The binder covered a patch of β-strands and adjoining loops on the flagellar protein FlbD, a surface where aliphatic side chains lay among charged ones and exposed backbone groups. The binder itself was a helical miniprotein of 94 residues. Every structure and every effect on binding described here came from computation, not from experiment.

Target sequence: MIRVTDLNGRKYILNSDLIVRIDSVPESRILLTTGEKNLVKESVDEIVDKVIKYKRKINVGYIRSEK

Starting binder sequence: MSRLVRDLARVADRAERALNRMKGPNAREARRAVTALRREVRRGRSGSASRRELVDALMDLIVALYRVIRASKKPNPALQSIRRQFLRILRRAQ

Computed backbone of the complex, before any changes:
């Protein structure tokens, strides 16, 4: 789950598990498993970083419970 | 919907004329994207195309135009202007 910004500046939450491909064109185009295409203001690197941060947050909660 | 279809038709005519004088695989792909958009515009006039189908074809053309512009050694202000017009139409359709 990541927050992204459409070309009008509207923010929305995207289920990042549905992402098939991200292209830089120069806007970032996100292709979803549903066939839906989204153009967003975030760069490809920003989107990847958001996915990494989200996955770390959900995994850190699990790892911490071991201690 | 009728405004989206009219605006797309007008700018697609400009795009086709600009692309017909160009060569190479990116120009051929962009011309195919214009043809696909025109097909969806025609279907939209008859009520056979959804807004989503028009927007998808529009996004494909926006990407194809970028690839033509990026591949060019010289700046192409006409194609850049055409691409900006399509982006404005996309923003209204979102």

At the start, the binder's third helix laid Met59 against target Lys37 and Leu39, Val63 against Val25 and Arg29, and Tyr66 against Val25 and Pro26. Binder Asp60 formed salt bridges with target Arg29 and Lys37, while binder Arg67 sat near the like charge of Arg29. From the fourth helix, Arg83 paired with target Glu27 and hydrogen-bonded to the Val25 backbone, and the backbone of Arg91 bonded to target Asn8.

Each variant was compared with the template, meaning the best design up to that point. All replacements were in the binder.

## Variant 1

Val55Leu/Asp56Asn/Leu90Tyr was computed to be favorable and became the template. In the fourth helix, Leu90 had only grazed target Leu7 and Leu39, whereas Tyr90 packed against both and hydrogen-bonded to the Leu39 backbone. Tyrosine suits such a site because it combines a broad nonpolar ring with a polar tip.

In the third helix, Asn56 packed on target Lys37, which the aspartate had hardly reached, and bonded to the Gly35 backbone. Position 55 made no lasting contact with either side chain. Elsewhere, binder Met59 gained packing on Arg29 and Gln94 on Asp6, while Asp60 lost its salt bridge to Arg29. Positions 56 and 90 plausibly supplied the gain, though their shares could not be separated.

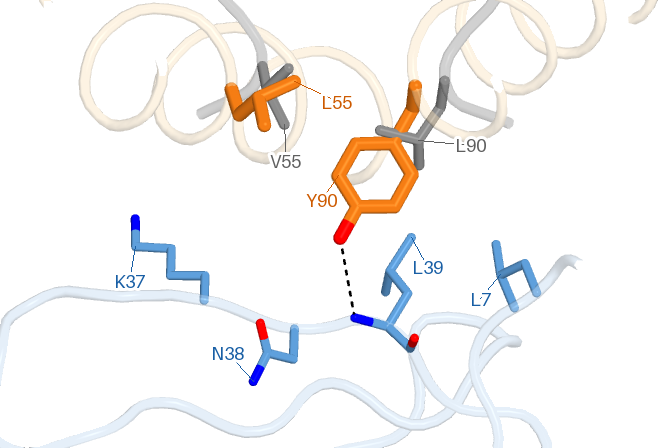
Leu90Tyr and Val55Leu with target Leu7, Lys37, Asn38 and Leu39, showing old side chains in gray, new ones in orange and target residues in blue. Dashes in these pictures mark polar contacts in a single prediction; a bond that most other predictions lack is treated as absent in the text.

## Variant 2

With Asp13Arg/Tyr66Ala, the modelled interaction got weaker. Position 13, in the first helix, stayed clear of the target. The Tyr66 ring had covered target Val25 and Pro26, which alanine's methyl group could scarcely reach, and binder Asn56 also lost its bond to Gly35. Uncovering that nonpolar patch was the likeliest cost.

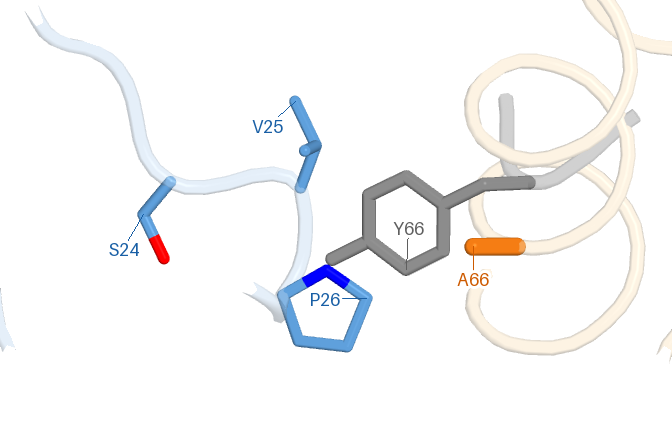
Tyr66Ala beside target Ser24, Val25 and Pro26.

## Variant 3

Ser46Arg/Arg52Gln/Tyr66Ala was computed to be unfavorable. Position 46, in the second helix, had no stable contact before or after. Gln52 packed on target Glu36, where arginine had only brushed Thr34 and Gly35, but Ala66 again gave up most of the contact with Val25 and Pro26. Seeing the same loss with different partners strengthened the inference that the ring mattered.

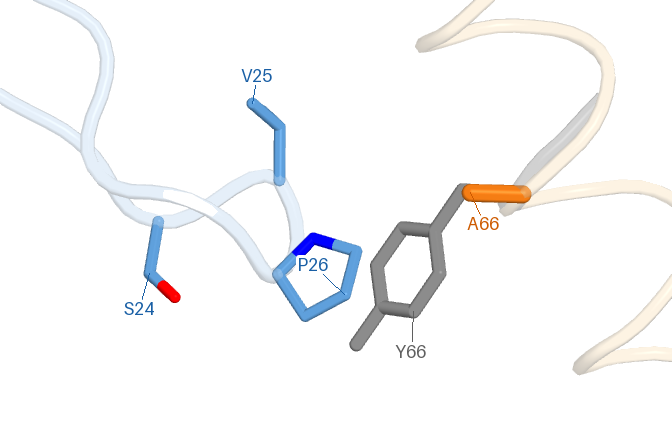
Tyr66Ala with target Ser24, Val25 and Pro26.

## Variant 4

Met59Lys/Tyr66Val/Arg83Lys made the modelled interaction much weaker. The binder could not be placed with confidence, so only the template's contacts offered clues. Met59 had lain against target Arg29, Lys37, Asn38 and Leu39, and lysine would bring a positive charge into that already basic pocket. Valine would cover less of Val25 and Pro26 than tyrosine, and Lys83 might not match arginine's hold on both Glu27 and the Val25 backbone.

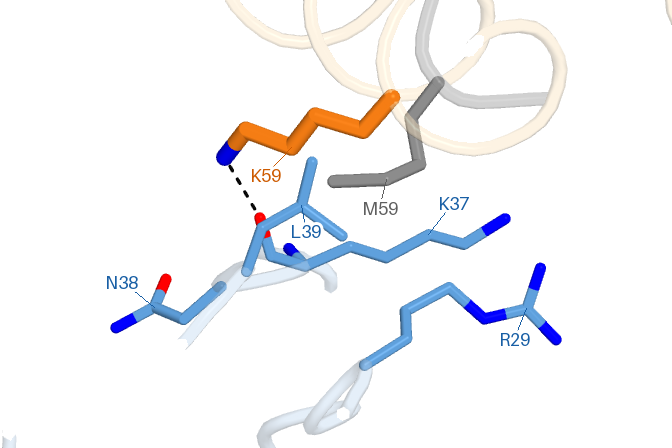
Met59Lys among target Arg29, Lys37, Asn38 and Leu39.

## Variant 5

The computed effect of Arg52Tyr/Gln94Lys was unfavorable. Tyr52 only skimmed target Gly35 and Glu36, adding little over arginine. At the binder's C-terminus, Gln94 had packed on target Asp6, while Lys94 made just a glancing contact with Asn38. A lysine might have been expected to pair with the aspartate, but no such salt bridge appeared, and the lost packing may explain the result.

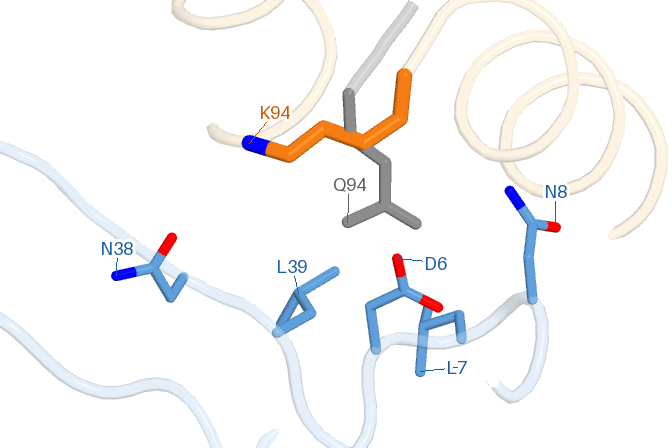
Gln94Lys with target Asp6, Leu7, Asn8, Asn38 and Leu39.

## Variant 6

Asp60Gln/Leu87Phe/Tyr90Gln was computed to be strongly unfavorable, and no reliable binding arrangement emerged. Neutral Gln60 could not preserve the salt bridge to target Lys37, and Gln90 lacked the ring that had rested on Leu7 and Leu39. Leu87 had been in light contact with Leu7, Glu27 and Leu39, so phenylalanine may also have crowded that space.

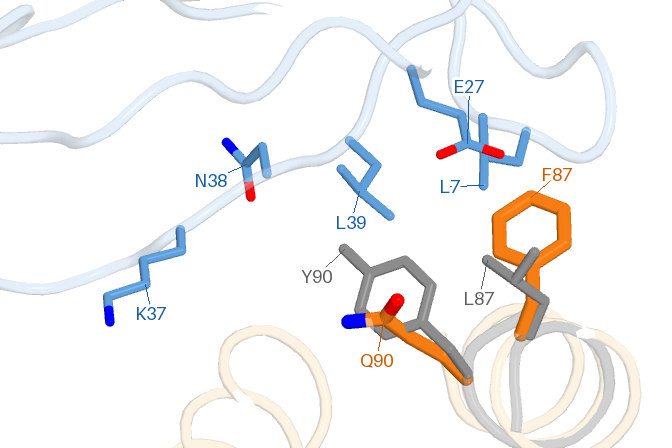
Tyr90Gln and Leu87Phe, laid onto the template's pose, with target Leu7, Glu27, Lys37, Asn38 and Leu39.

## Variant 7

The modelled interaction got far weaker with Met59Arg/Tyr90Met. The binder's position was too uncertain for new contacts to be read. Arginine, like lysine earlier, would put positive charge beside target Arg29 and Lys37. Methionine kept position 90 nonpolar, but offered neither a flat ring nor a hydroxyl for the Leu39 backbone. Either replacement could have been responsible.

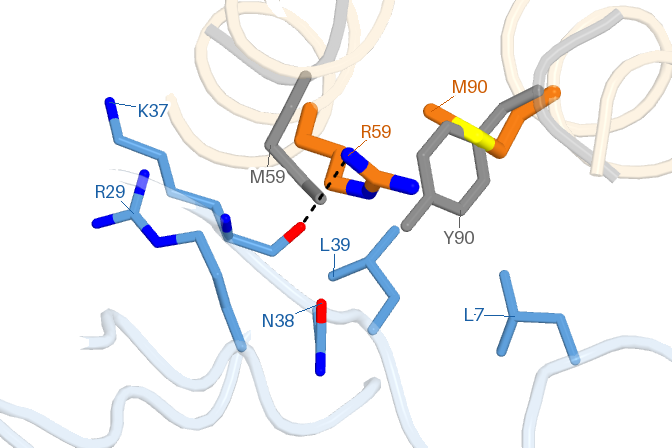
Met59Arg and Tyr90Met with target Leu7, Arg29, Lys37, Asn38 and Leu39.

## Variant 8

Asp60Met/Tyr66Trp/Arg91Val came out as strongly unfavorable in the computation, with no dependable pose. Met60 removed the charge that had paired with target Lys37. Arg91 had packed on target Leu7 and hydrogen-bonded to Asn8, and a short, branched valine could hardly do all of that. Tryptophan kept position 66 aromatic, but its fit on Val25 and Pro26 could not be judged amid these changes.

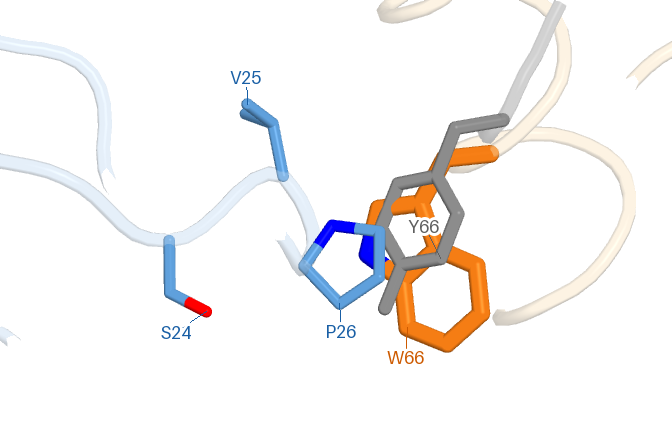
Tyr66Trp next to target Ser24, Val25 and Pro26.

## Variant 9

For Asp60Leu/Arg83Lys/Tyr90Arg, the modelled interaction got much weaker, and the complex could not be predicted confidently. Leucine could not form a salt bridge with target Lys37, while arginine brought a charge to the nonpolar Leu7 and Leu39. Lys83 retained the charge that complemented Glu27, but lacked arginine's broad hydrogen-bonding head. All of these could have contributed.

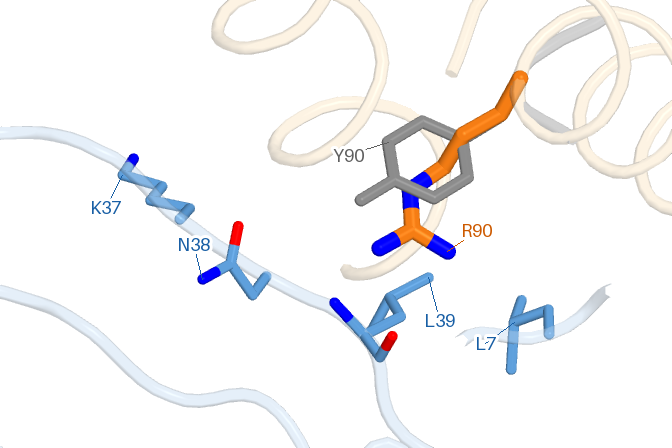
Tyr90Arg, superposed on the template's pose, with target Leu7, Lys37, Asn38 and Leu39.

## Variant 10

Arg52Gln/Ile69Gln was computed to be favorable and was carried forward as the template. As in variant 3, Gln52 exchanged arginine's faint contact with target Thr34 and Gly35 for packing on Glu36, but this time Tyr66 remained in place. Position 69, in the third helix, made no persistent contact in either form.

Binder Phe86 gained packing on Leu39, while Met59 slipped off Asn38 and Arg91 off Leu7. Gln52 was the more direct explanation for the gain, although an indirect effect of Gln69 could not be excluded.

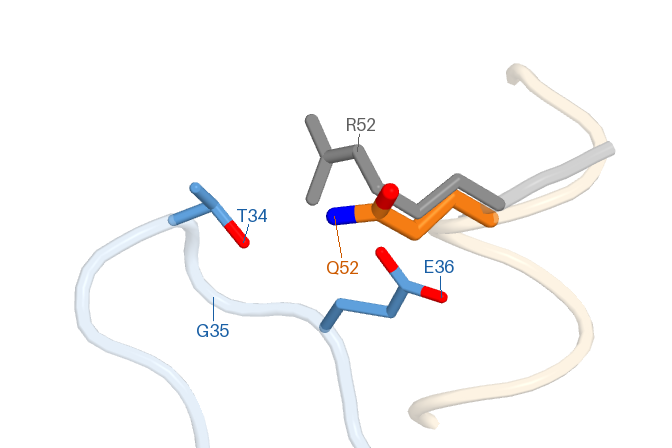
Arg52Gln beside target Thr34, Gly35 and Glu36.

## Variant 11

Asp60Thr/Val63Met/Arg67Leu weakened the modelled interaction greatly, leaving no trustworthy pose. Leu67 removed a positive charge near target Arg29, which in principle should help. However, Thr60 gave up the salt bridge to Lys37, and methionine may have been too long for the place where Val63 had packed on Val25 and Arg29.

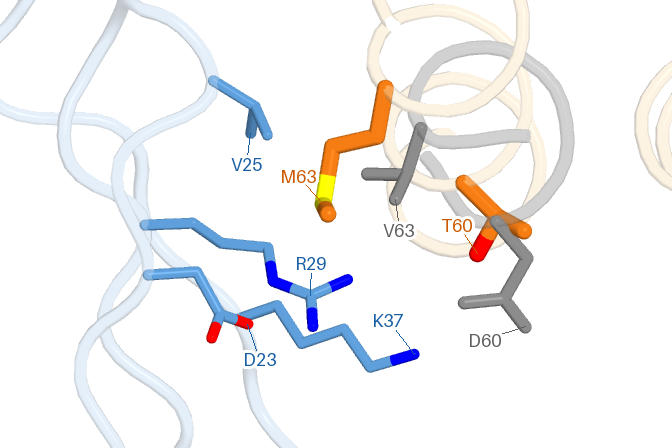
Val63Met and Asp60Thr with target Asp23, Val25, Arg29 and Lys37.

## Variant 12

With Arg21Lys/Ser46Ile/Met59Ile, the modelled interaction got stronger, and this variant became the template. Binder positions 21 and 46 stayed out of steady contact. Ile59 kept methionine's packing on target Arg29, Lys37 and Leu39 and reached Asn38 as well.

Nearby, binder Gln52 and Asn56 each gained a hydrogen bond to the Lys37 backbone, and Asp60 packed on Lys37, although Phe86 left Leu39. The compact, less flexible isoleucine may have seated the third helix better against the target strand, but it was not tested alone.

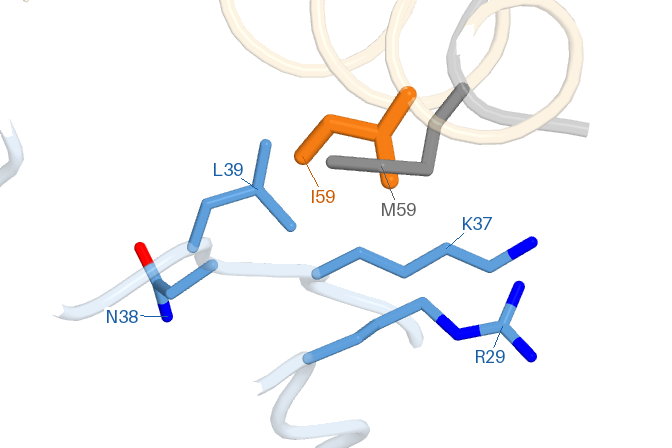
Met59Ile among target Arg29, Lys37, Asn38 and Leu39.

## Variant 13

Asp60Met/Tyr90Trp was computed to be highly unfavorable and gave no credible placement of the binder. In this template, Asp60 paired with both target Arg29 and Lys37, and methionine could form neither salt bridge. Tryptophan offered a larger ring to Leu7 and Leu39 but no hydroxyl. Because Asp60 changed too, the result did not establish that tryptophan itself was a poor fit.

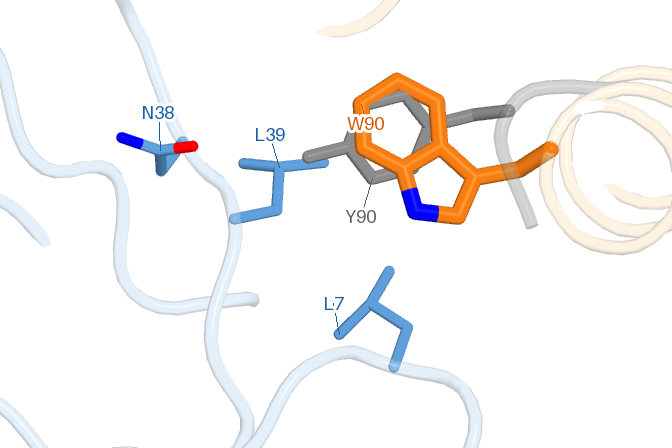
Tyr90Trp, overlaid on the template's pose, with target Leu7, Asn38 and Leu39.

## Variant 14

The modelled interaction became far weaker with Gln52Arg/Asp60Asn/Tyr90Glu, and the pose was again uncertain. Restoring Arg52 removed the glutamine that had packed on target Glu36 and bonded to the Lys37 backbone. Asn60 kept aspartate's shape without its charge, and Glu90 set an acid against Leu7 and Leu39, where burying it would probably be costly.

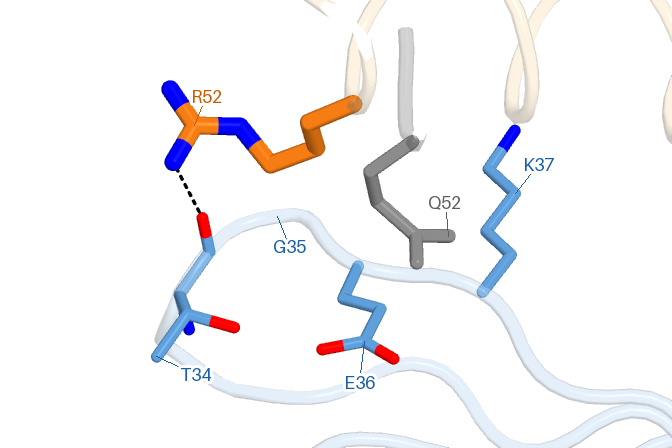
Gln52Arg with target Thr34, Gly35, Glu36 and Lys37.

## Variant 15

Ile59Met/Val63Ile/Arg67His was computed to be unfavorable by a wide margin. Met59 and Ile63 packed on the same target residues as their predecessors. His67 relieved the like-charge contact with target Arg21 and Arg29, but only grazed Val25.

The losses lay further along the helix, where binder Gln52 let go of Glu36 and the Lys37 backbone, and Asn56 lost its bond to Gly35. The altered side chains may have shifted the helix, though their own contacts did not explain so large a drop.

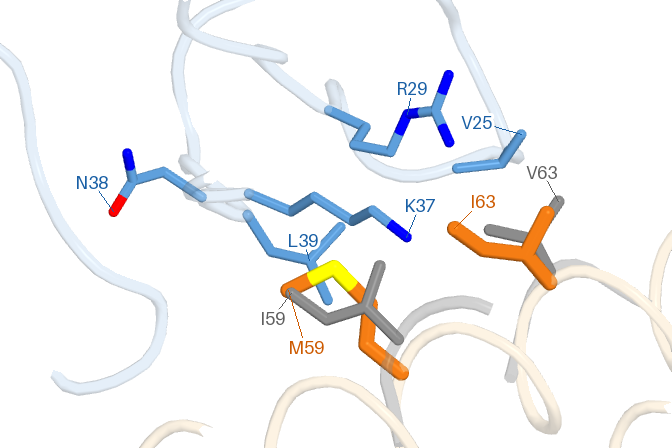
Ile59Met and Val63Ile with target Val25, Arg29, Lys37, Asn38 and Leu39.

## Variant 16

Ile59Phe/Leu87Ala/Gln94Ser left the modelled interaction much weaker, with no convincing pose. A rigid phenyl ring may not have fitted among target Arg29, Lys37, Asn38 and Leu39, where the aliphatic isoleucine and methionine had. Ala87 shortened a side chain that was only lightly engaged. Ser94 would have less reach than Gln94, which had packed on Asp6 and bonded to the Leu7 backbone.

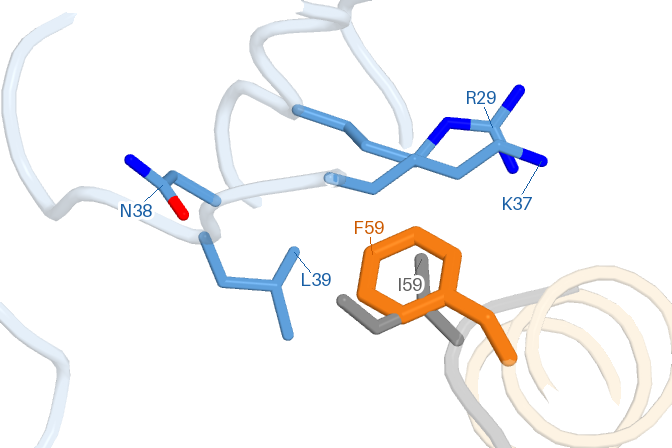
Ile59Phe among target Arg29, Lys37, Asn38 and Leu39.

## Variant 17

Arg67Lys/Leu87His/Arg91Lys was computed to be unfavorable. Lys67 was no longer close to target Arg21 but remained near Arg29. His87 packed on Leu7 and hydrogen-bonded to Glu27, which leucine had merely brushed. Lys91 preserved arginine's packing on Leu7 and Asn8 and its backbone bond to Asn8. These contacts looked no poorer than the template's, so they did not account for the outcome.

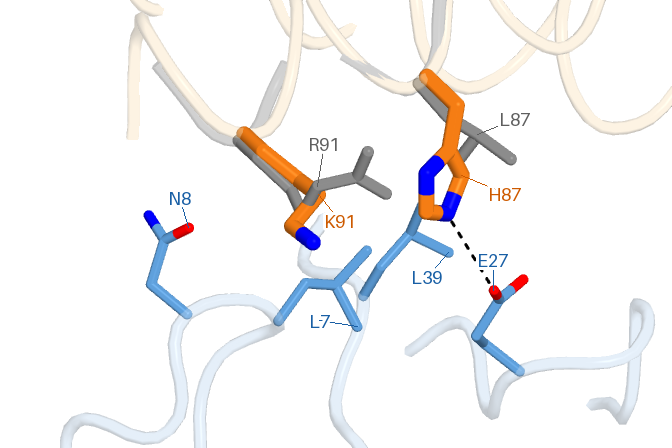
Arg91Lys and Leu87His with target Leu7, Asn8, Glu27 and Leu39.

## What the predictions favored

The best design was variant 12, which carried Arg21Lys/Ser46Ile/Arg52Gln/Val55Leu/Asp56Asn/Met59Ile/Ile69Gln/Leu90Tyr. Its predicted interaction was far stronger than that of the starting binder, and its interface was modelled with confidence.

Final binder sequence: MSRLVRDLARVADRAERALNKMKGPNAREARRAVTALRREVRRGRIGSASRQELLNALIDLIVALYRVQRASKKPNPALQSIRRQFLRIYRRAQ

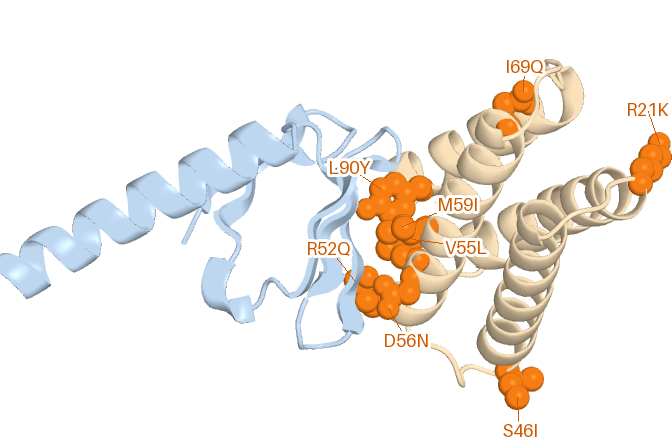
The final complex, with the target in pale blue, the binder in pale orange and side chains that differ from the start as orange spheres.

Along the binder's third helix, the predictions favored neutral amides, Gln52 and Asn56, hydrogen-bonding to the target backbone at Gly35 and Lys37. They favored a medium-sized aliphatic residue at 59, with isoleucine in the best design, and an acid at 60 between target Arg29 and Lys37. Val63 and the ring of Tyr66 covered the nonpolar patch formed by Val25 and Pro26.

From the fourth helix onward, the favored design used Arg83 to pair with target Glu27, and Tyr90 to cover Leu7 and Leu39 while bonding to the backbone. The long polar side chains of Arg91 and Gln94 lay along target Asp6, Leu7 and Asn8. Arg67 remained near like charges, but no variant that replaced it was predicted to do better.

The changes to avoid were a positive charge or an aromatic ring at 59, a small side chain at 66, loss of the acid at 60 and loss of the tyrosine at 90. Each always came with other replacements, so these cautions were inferences from the pattern of predictions, best supported at positions 60 and 90, where chemically diverse substitutes all accompanied a much weaker modelled interaction.